Side chain swaps in a nanobody against a bacterial YCII-related protein

The starting design is a nanobody (VHH) modelled against a bacterial YCII-related domain-containing protein. It sits with all three CDR loops on a patch made of a helical stretch of the target and a nearby strand and loop. The structures and outcomes here are all computed, with a prediction standing in for any laboratory measurement.

The target sequence: MTTLFAIHALDRDGALPVRLAHYDAHKAFLSDTSAHGVRIVMSGPLMSDDGEAMIGSLFLVEAPDRSHVEAFNRADPFHAAGIWRAVTITRFLRRQG

The starting nanobody: QVQLVESGGGLVQAGGSLRLSCAASGSTSSIFGMGWYRQAPGKQRELVAAITRRGELTYGDFVKGRFTISRGNAKNTVYLQMNSLSVEDTAVYYCAAFVLLESGDFDTYWGQGTQVTVSS

Residues are numbered sequentially along each chain, with no antibody numbering scheme. In the binder's CDR1, F32 rests against target M47 and E52. In CDR2, T52, R54 and T58 meet target L16, A53 and P17 respectively, and R53 forms a salt bridge with target E52. In CDR3, F98 lies on target L20, F106 reaches target Y23, P45 and M54, D105 pairs with target K27, and D107 sits near the similarly charged target D24. Each design is made from, and compared with, the best one so far, called the template.

What does F106K do in CDR3? The binder's phenylalanine lies against target Y23, P45 and M54, and its backbone hydrogen bonds to target K27. The calculation strongly disfavors the swap, and the starting design stays as the template. The lysine design has no reliable placement on the target, so its contacts cannot be read. A likely cause is the cost of pulling a charged group out of water and onto a largely nonpolar surface.

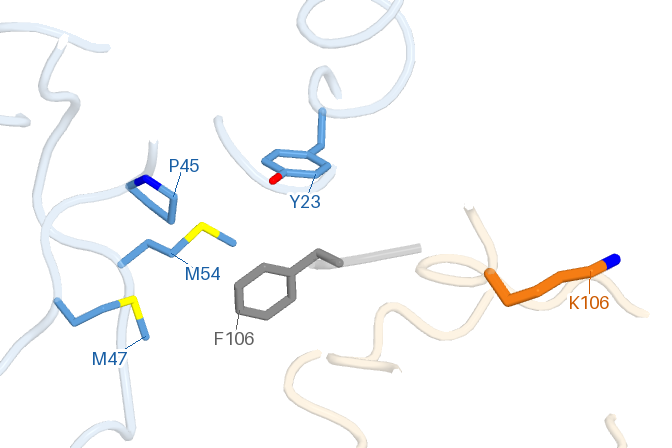
F106K, laid onto the template's pose near target Y23, P45, M47 and M54, with the old side chain gray, the new one orange and target residues blue. Only one of the repeated predictions is pictured each time, with dashes for its possible hydrogen bonds; the text follows the consensus of the predictions, so the two can differ.

How about T108R, further along CDR3? The binder's threonine only grazes target D24. This swap is expected to hurt and is left behind. An arginine next to an aspartate suggests a salt bridge, but the prediction settles on no dependable complex. The long side chain may be hard to accommodate here, though there are no contacts to confirm it.

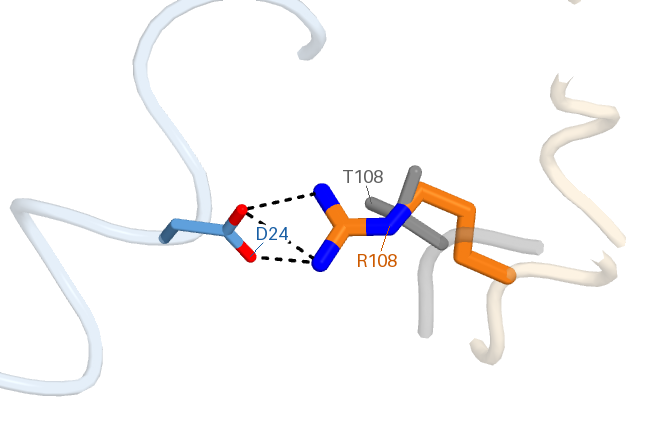
T108R beside target D24.

Where does F106R land? It removes the binder's ring from target Y23, P45 and M54. The design is disfavored, though less severely than the lysine version, and the template stands. Its position on the target is again uncertain. Arginine's flat end may imitate a ring a little better than lysine can, but it still brings a charge to a patch that seems to prefer hydrocarbon.

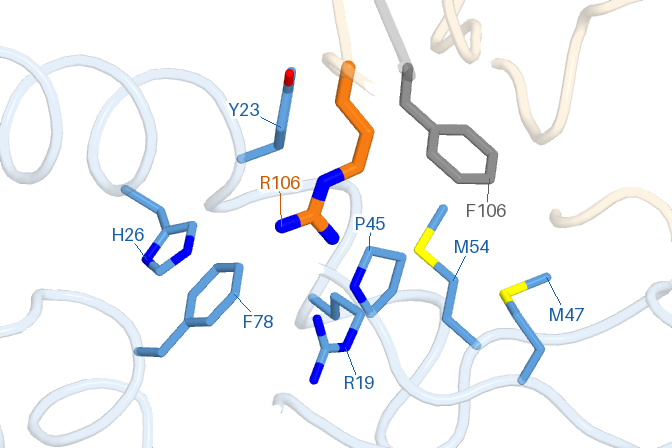
F106R among target residues including Y23, P45, M47 and M54.

What happens with T58Y in CDR2? The binder's threonine leans on target P17. The calculation is essentially indifferent, so threonine stays. Tyrosine keeps the proline contact and extends to target V18, which shows that touching more of the target does not automatically improve a design.

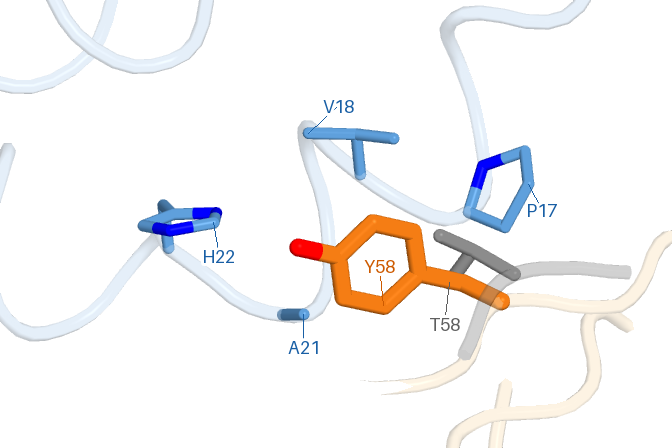
T58Y with target P17, V18, A21 and H22.

What comes of reversing a CDR2 charge with R53D? The binder's arginine lies along target E52 and forms a salt bridge with it. The design comes out about level with the template and is not carried forward. Aspartate makes no lasting contact with the target, while binder F32 trades target E52 for L20. The salt bridge may be worth little in this arrangement, or the new nonpolar contact may offset its loss.

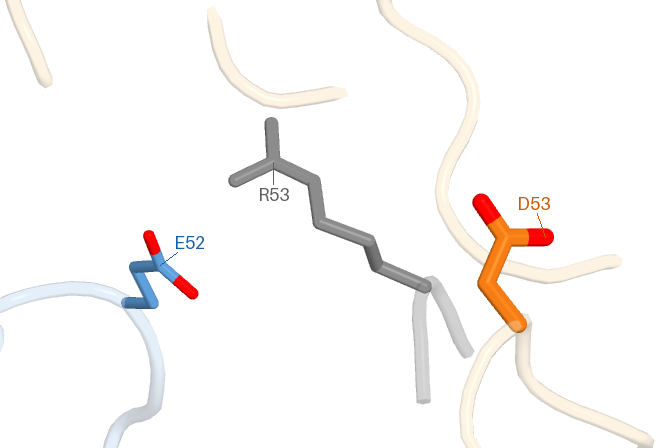
R53D next to target E52.

How does a larger ring fare in F106W? The binder's phenylalanine is the one seated on target Y23, P45 and M54. The swap is expected neither to help nor to hurt, and the template is unchanged. Tryptophan holds on to target Y23 and M54, exchanges P45 for L20, and preserves the backbone hydrogen bond to K27. The site appears to tolerate extra size more readily than a positive charge.

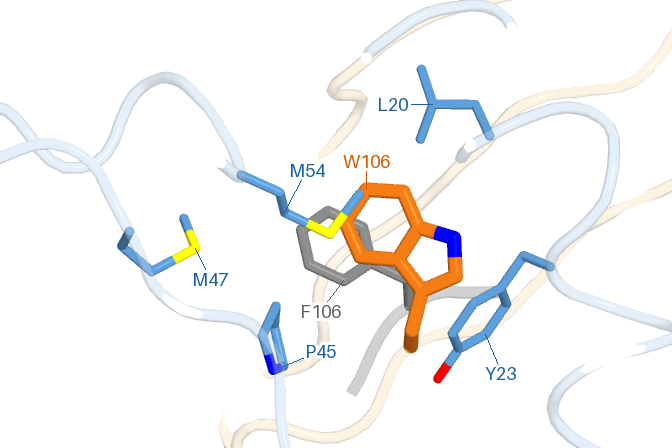
F106W with target L20, Y23, P45, M47 and M54.

And T108H? The binder's threonine has just its glancing contact with target D24. The calculation finds little to choose between the two, so the swap is dropped. Histidine both presses against D24 and hydrogen bonds to it. It is accommodated better than arginine, but a hydrogen bond to the target often just replaces one to water, which may be why nothing is gained.

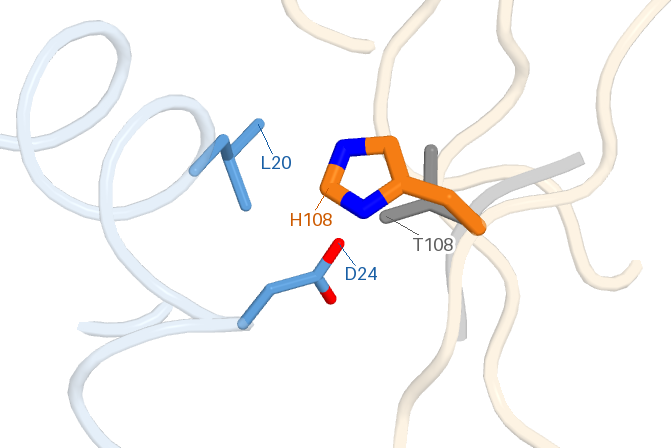
T108H near target L20 and D24.

What about F106L? Here a branched aliphatic side chain replaces the binder's ring on target Y23, P45 and M54. The calculation favors it, and this design becomes the template. Leucine touches target L20, Y23 and M54 and retains the backbone hydrogen bond to K27, while binder F32 picks up target A53. Tryptophan reaches the same partners as leucine without any benefit, so the advantage probably lies in how a compact nonpolar shape fits among them.

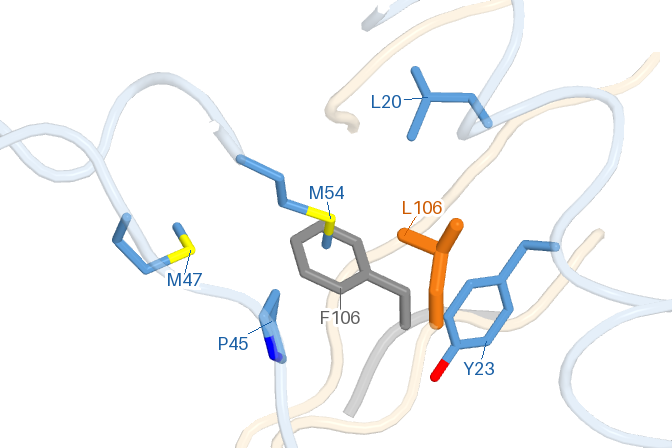
F106L with target L20, Y23, P45, M47 and M54.

What is the effect of R54Y in CDR2? In this template, the binder's arginine only brushes target L16 and A53. The swap is disfavored, and arginine is kept. Tyrosine lies against target L16 and E52 and hydrogen bonds to both the backbone and the side chain of E52. Elsewhere, binder D105 gains a hydrogen bond to target Y23, but binder F32 comes off target M47. That lost nonpolar contact may outweigh the additions, although the contacts give no clear explanation.

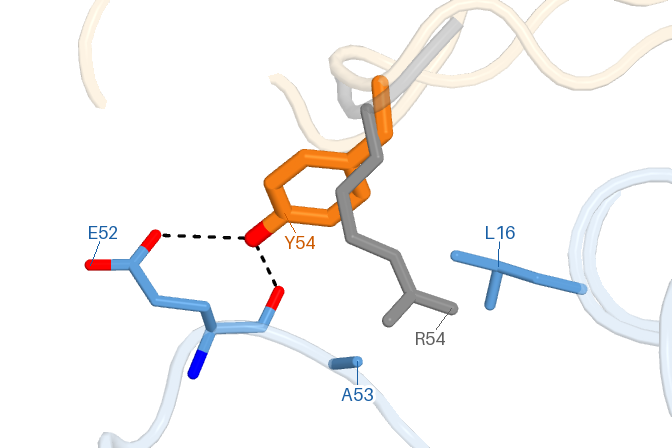
R54Y with target L16, E52 and A53.

How does F98L play out in CDR3? The binder's phenylalanine sits on target L20 and A21 in the helical stretch. This swap is expected to help a great deal, and it joins F106L in the template. The nanobody shifts on the target, and leucine now meets target L20, Y23 and M54.

The binder's framework moves too. Its Y37 transfers a hydrogen bond from the backbone of target A21 to that of P17 and gains contact with target L20. Binder L47 likewise moves from target A21 to P17, while binder F32 lets go of target A53. A plausible reading is that the ring props the nanobody in a poorer position, and that leucine lets it settle with binder L98 and L106 on one nonpolar patch.

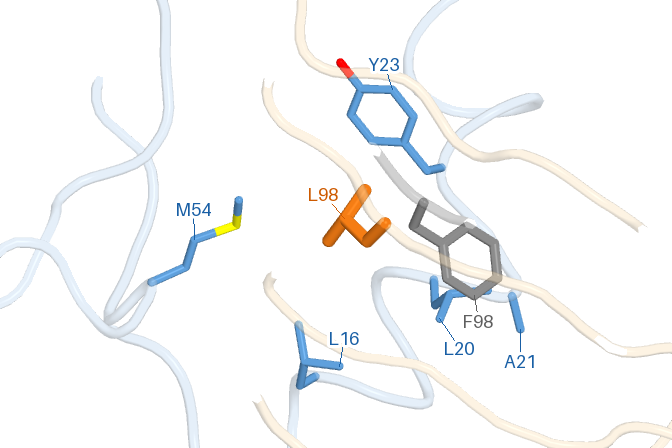
F98L with target L16, L20, A21, Y23 and M54.

What does T108F do in this arrangement? The binder's threonine now rests against target L20 and Y23 and hydrogen bonds to D24. The design is heavily disfavored and is set aside. No trustworthy complex emerges for it. Phenylalanine cannot supply the side chain hydrogen bond and is probably too bulky for what has become a close fit. The tolerated histidine is polar, and it was tried when this position had much less contact with the target.

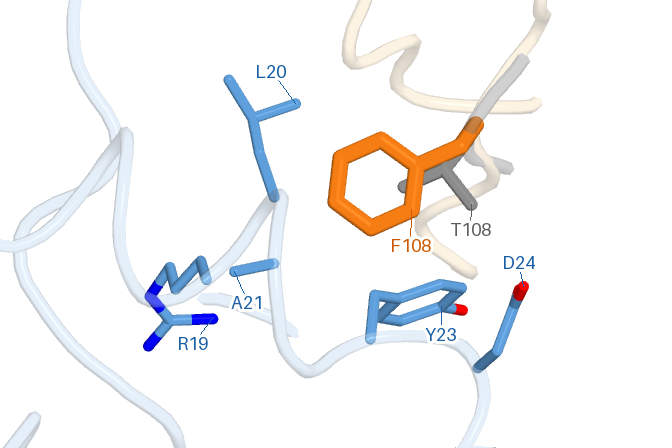
T108F with target R19, L20, A21, Y23 and D24.

What if R53G removes a CDR2 side chain altogether? The binder's arginine still has its contact and salt bridge with target E52. The swap is expected to hurt, so arginine remains. Glycine hardly reaches E52, binder F32 loses that residue too, and binder A96 and W110 both come away from target L20. Since aspartate is neutral in the starting design, the missing salt bridge is unlikely to be the whole story. Glycine may loosen the loop, or arginine may matter more now that the nanobody has shifted.

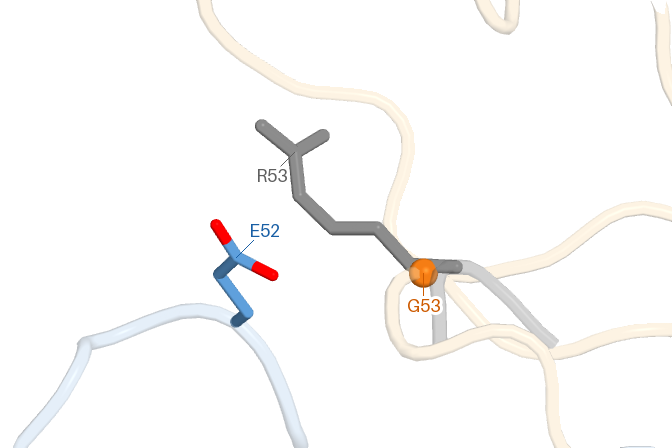
R53G next to target E52.

What follows from T28I in CDR1? The binder's threonine has no consistent contact with the target. The design is favored by the calculation, and T28I is carried forward with F98L+F106L. Isoleucine makes no regular contact either, and the one change elsewhere puts binder D107 near target D24, a pairing of like charges. The contacts do not explain this gain.

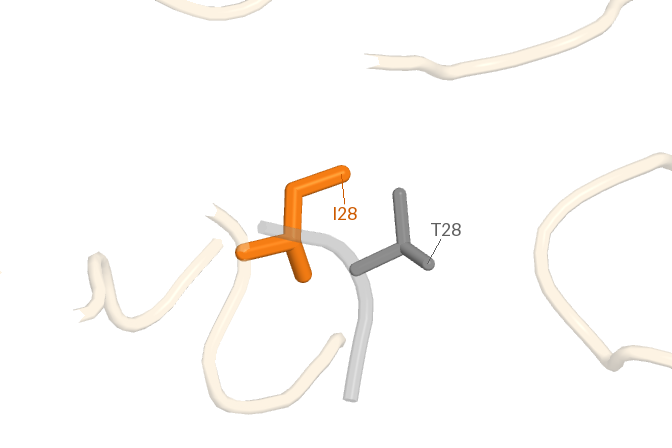
T28I, with no target residue near enough to be drawn.

How does G33E fare, also in CDR1? The binder's glycine lightly touches target L16 and L20. The calculation disfavors it by a wide margin, and the template holds. Glutamate pushes up against target L16, P17 and L20, while binder L98 and L106 both lose target Y23. The swap seems to pay twice, by placing a charge among nonpolar side chains and by levering CDR3 off part of its patch.

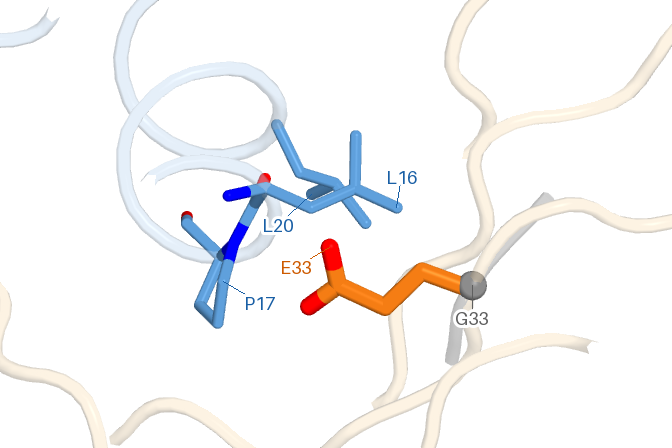
G33E with target L16, P17 and L20.

What about a bigger nonpolar group in CDR2, with A50L? The binder's alanine sets its methyl against target P17. This is expected to hurt badly, and alanine stays. Leucine lands on target L20 and A21, and the nanobody is displaced. Binder T52 and E56 now touch target P17, and binder F32 touches target A53. However, binder Y37 loses its hydrogen bond to the P17 backbone, binder L47 leaves that proline, and binder L98 leaves target Y23. The template's arrangement apparently has no room for leucine here.

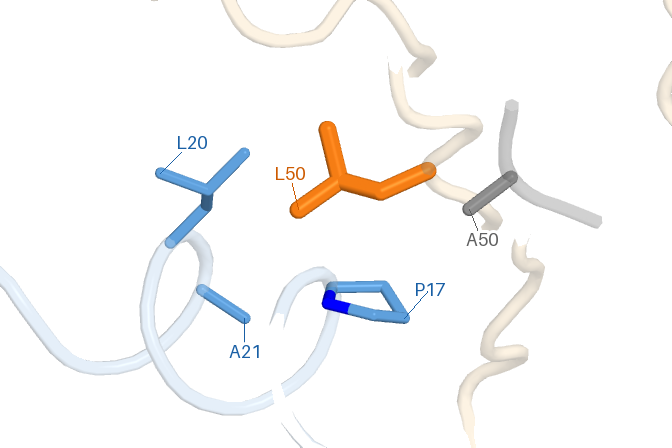
A50L with target P17, L20 and A21.

Where does A96F come out, at the base of CDR3? The binder's alanine is in contact with target L20. It comes out strongly disfavored and is not kept. The ring covers target L20 and A21, and binder Y37 and L47 switch from target P17 back to A21. Binder T52 gains target P17, and binder F32 loses target E52. The framework contacts resemble those seen before F98L, which suggests that a ring at either binder position 96 or 98 blocks the preferred seating.

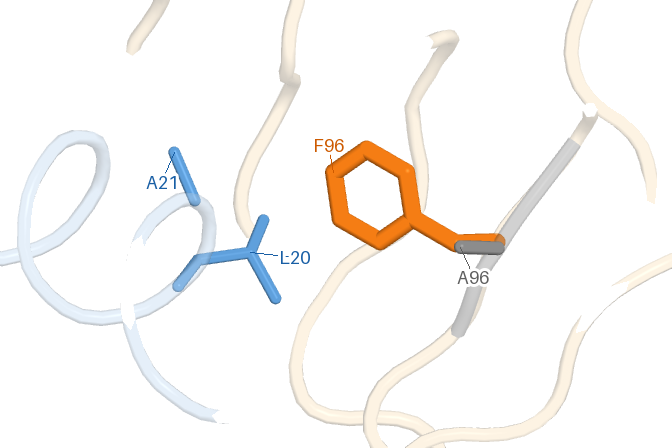
A96F near target L20 and A21, with the old binder laid onto the new pose.

What does the neighboring swap A97R do? The binder's alanine makes only slight contact with target L20. The calculation sharply disfavors this design, leaving the template as it is. The nanobody cannot be placed with any certainty, so the reason is a guess. A long, charged side chain may crowd the base of CDR3 or sit poorly beside the target's leucine.

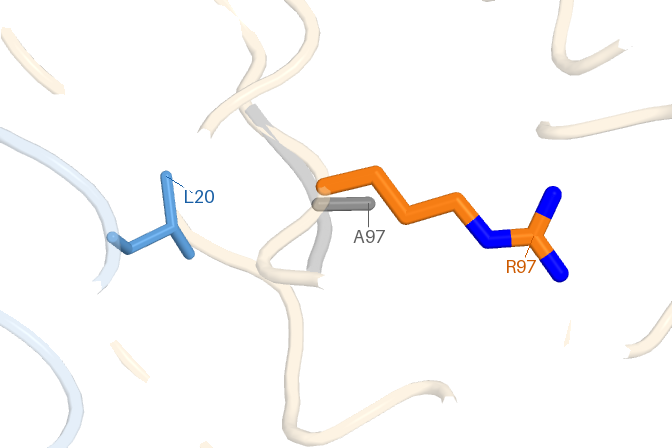
A97R, laid onto the template's pose beside target L20.

And what of lengthening a CDR3 acid with D107E? The binder's aspartate forms a salt bridge with target K27 but also lies near the negative target D24. The calculation sees no real difference, and aspartate is retained. Glutamate keeps the salt bridge and avoids the close approach to D24, so that repulsion probably costs little.

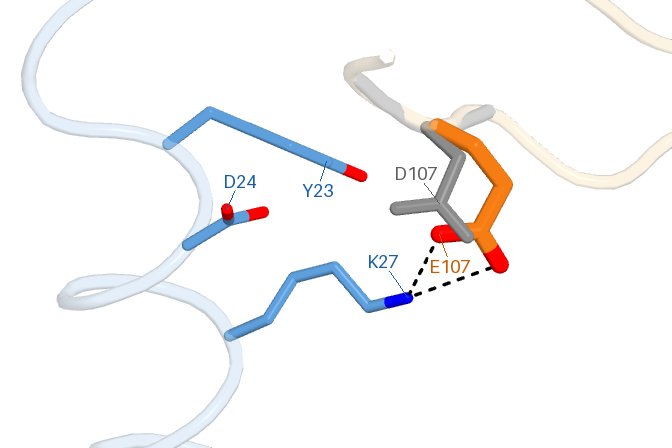
D107E with target Y23, D24 and K27.

The best design overall is T28I+F98L+F106L. The calculation favors it far above the start, and its interface is predicted with confidence.

Its sequence: QVQLVESGGGLVQAGGSLRLSCAASGSISSIFGMGWYRQAPGKQRELVAAITRRGELTYGDFVKGRFTISRGNAKNTVYLQMNSLSVEDTAVYYCAALVLLESGDLDTYWGQGTQVTVSS

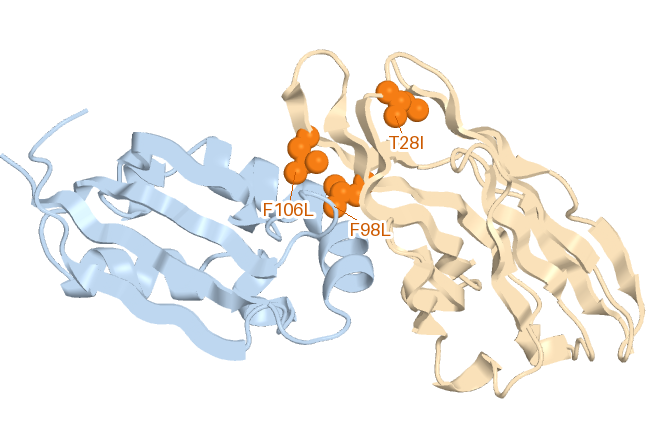
The whole final complex, with the target pale blue, the binder pale orange and the side chains of T28I+F98L+F106L as orange spheres.

So what does this target want from a binder? The predictions favor compact nonpolar side chains on the patch formed by target L20, Y23, P45 and M54. Leucine is preferred to phenylalanine at binder positions 98 and 106, with the larger gain at 98, and binder F32 adds cover over target M47 and M54. The binder's framework takes part as well: Y37 hydrogen bonds to the backbone of target P17, L47 rests on that proline, and W110 lies over target L20 and A21. Isoleucine is favored at binder position 28, for no visible reason.

Around this core, the best design pairs binder R53 with target E52, binder R54 with target S48 and D50, and binder T108 with target D24. Either acid at binder position 107 serves target K27. The predictions argue against a positive charge at binder position 106, arginine or phenylalanine at 108, glycine at 53 and tyrosine at 54. They also favor keeping binder G33, A50, A96 and A97 small where they meet the target's helical stretch, since the larger side chain tried at each is expected to hurt severely.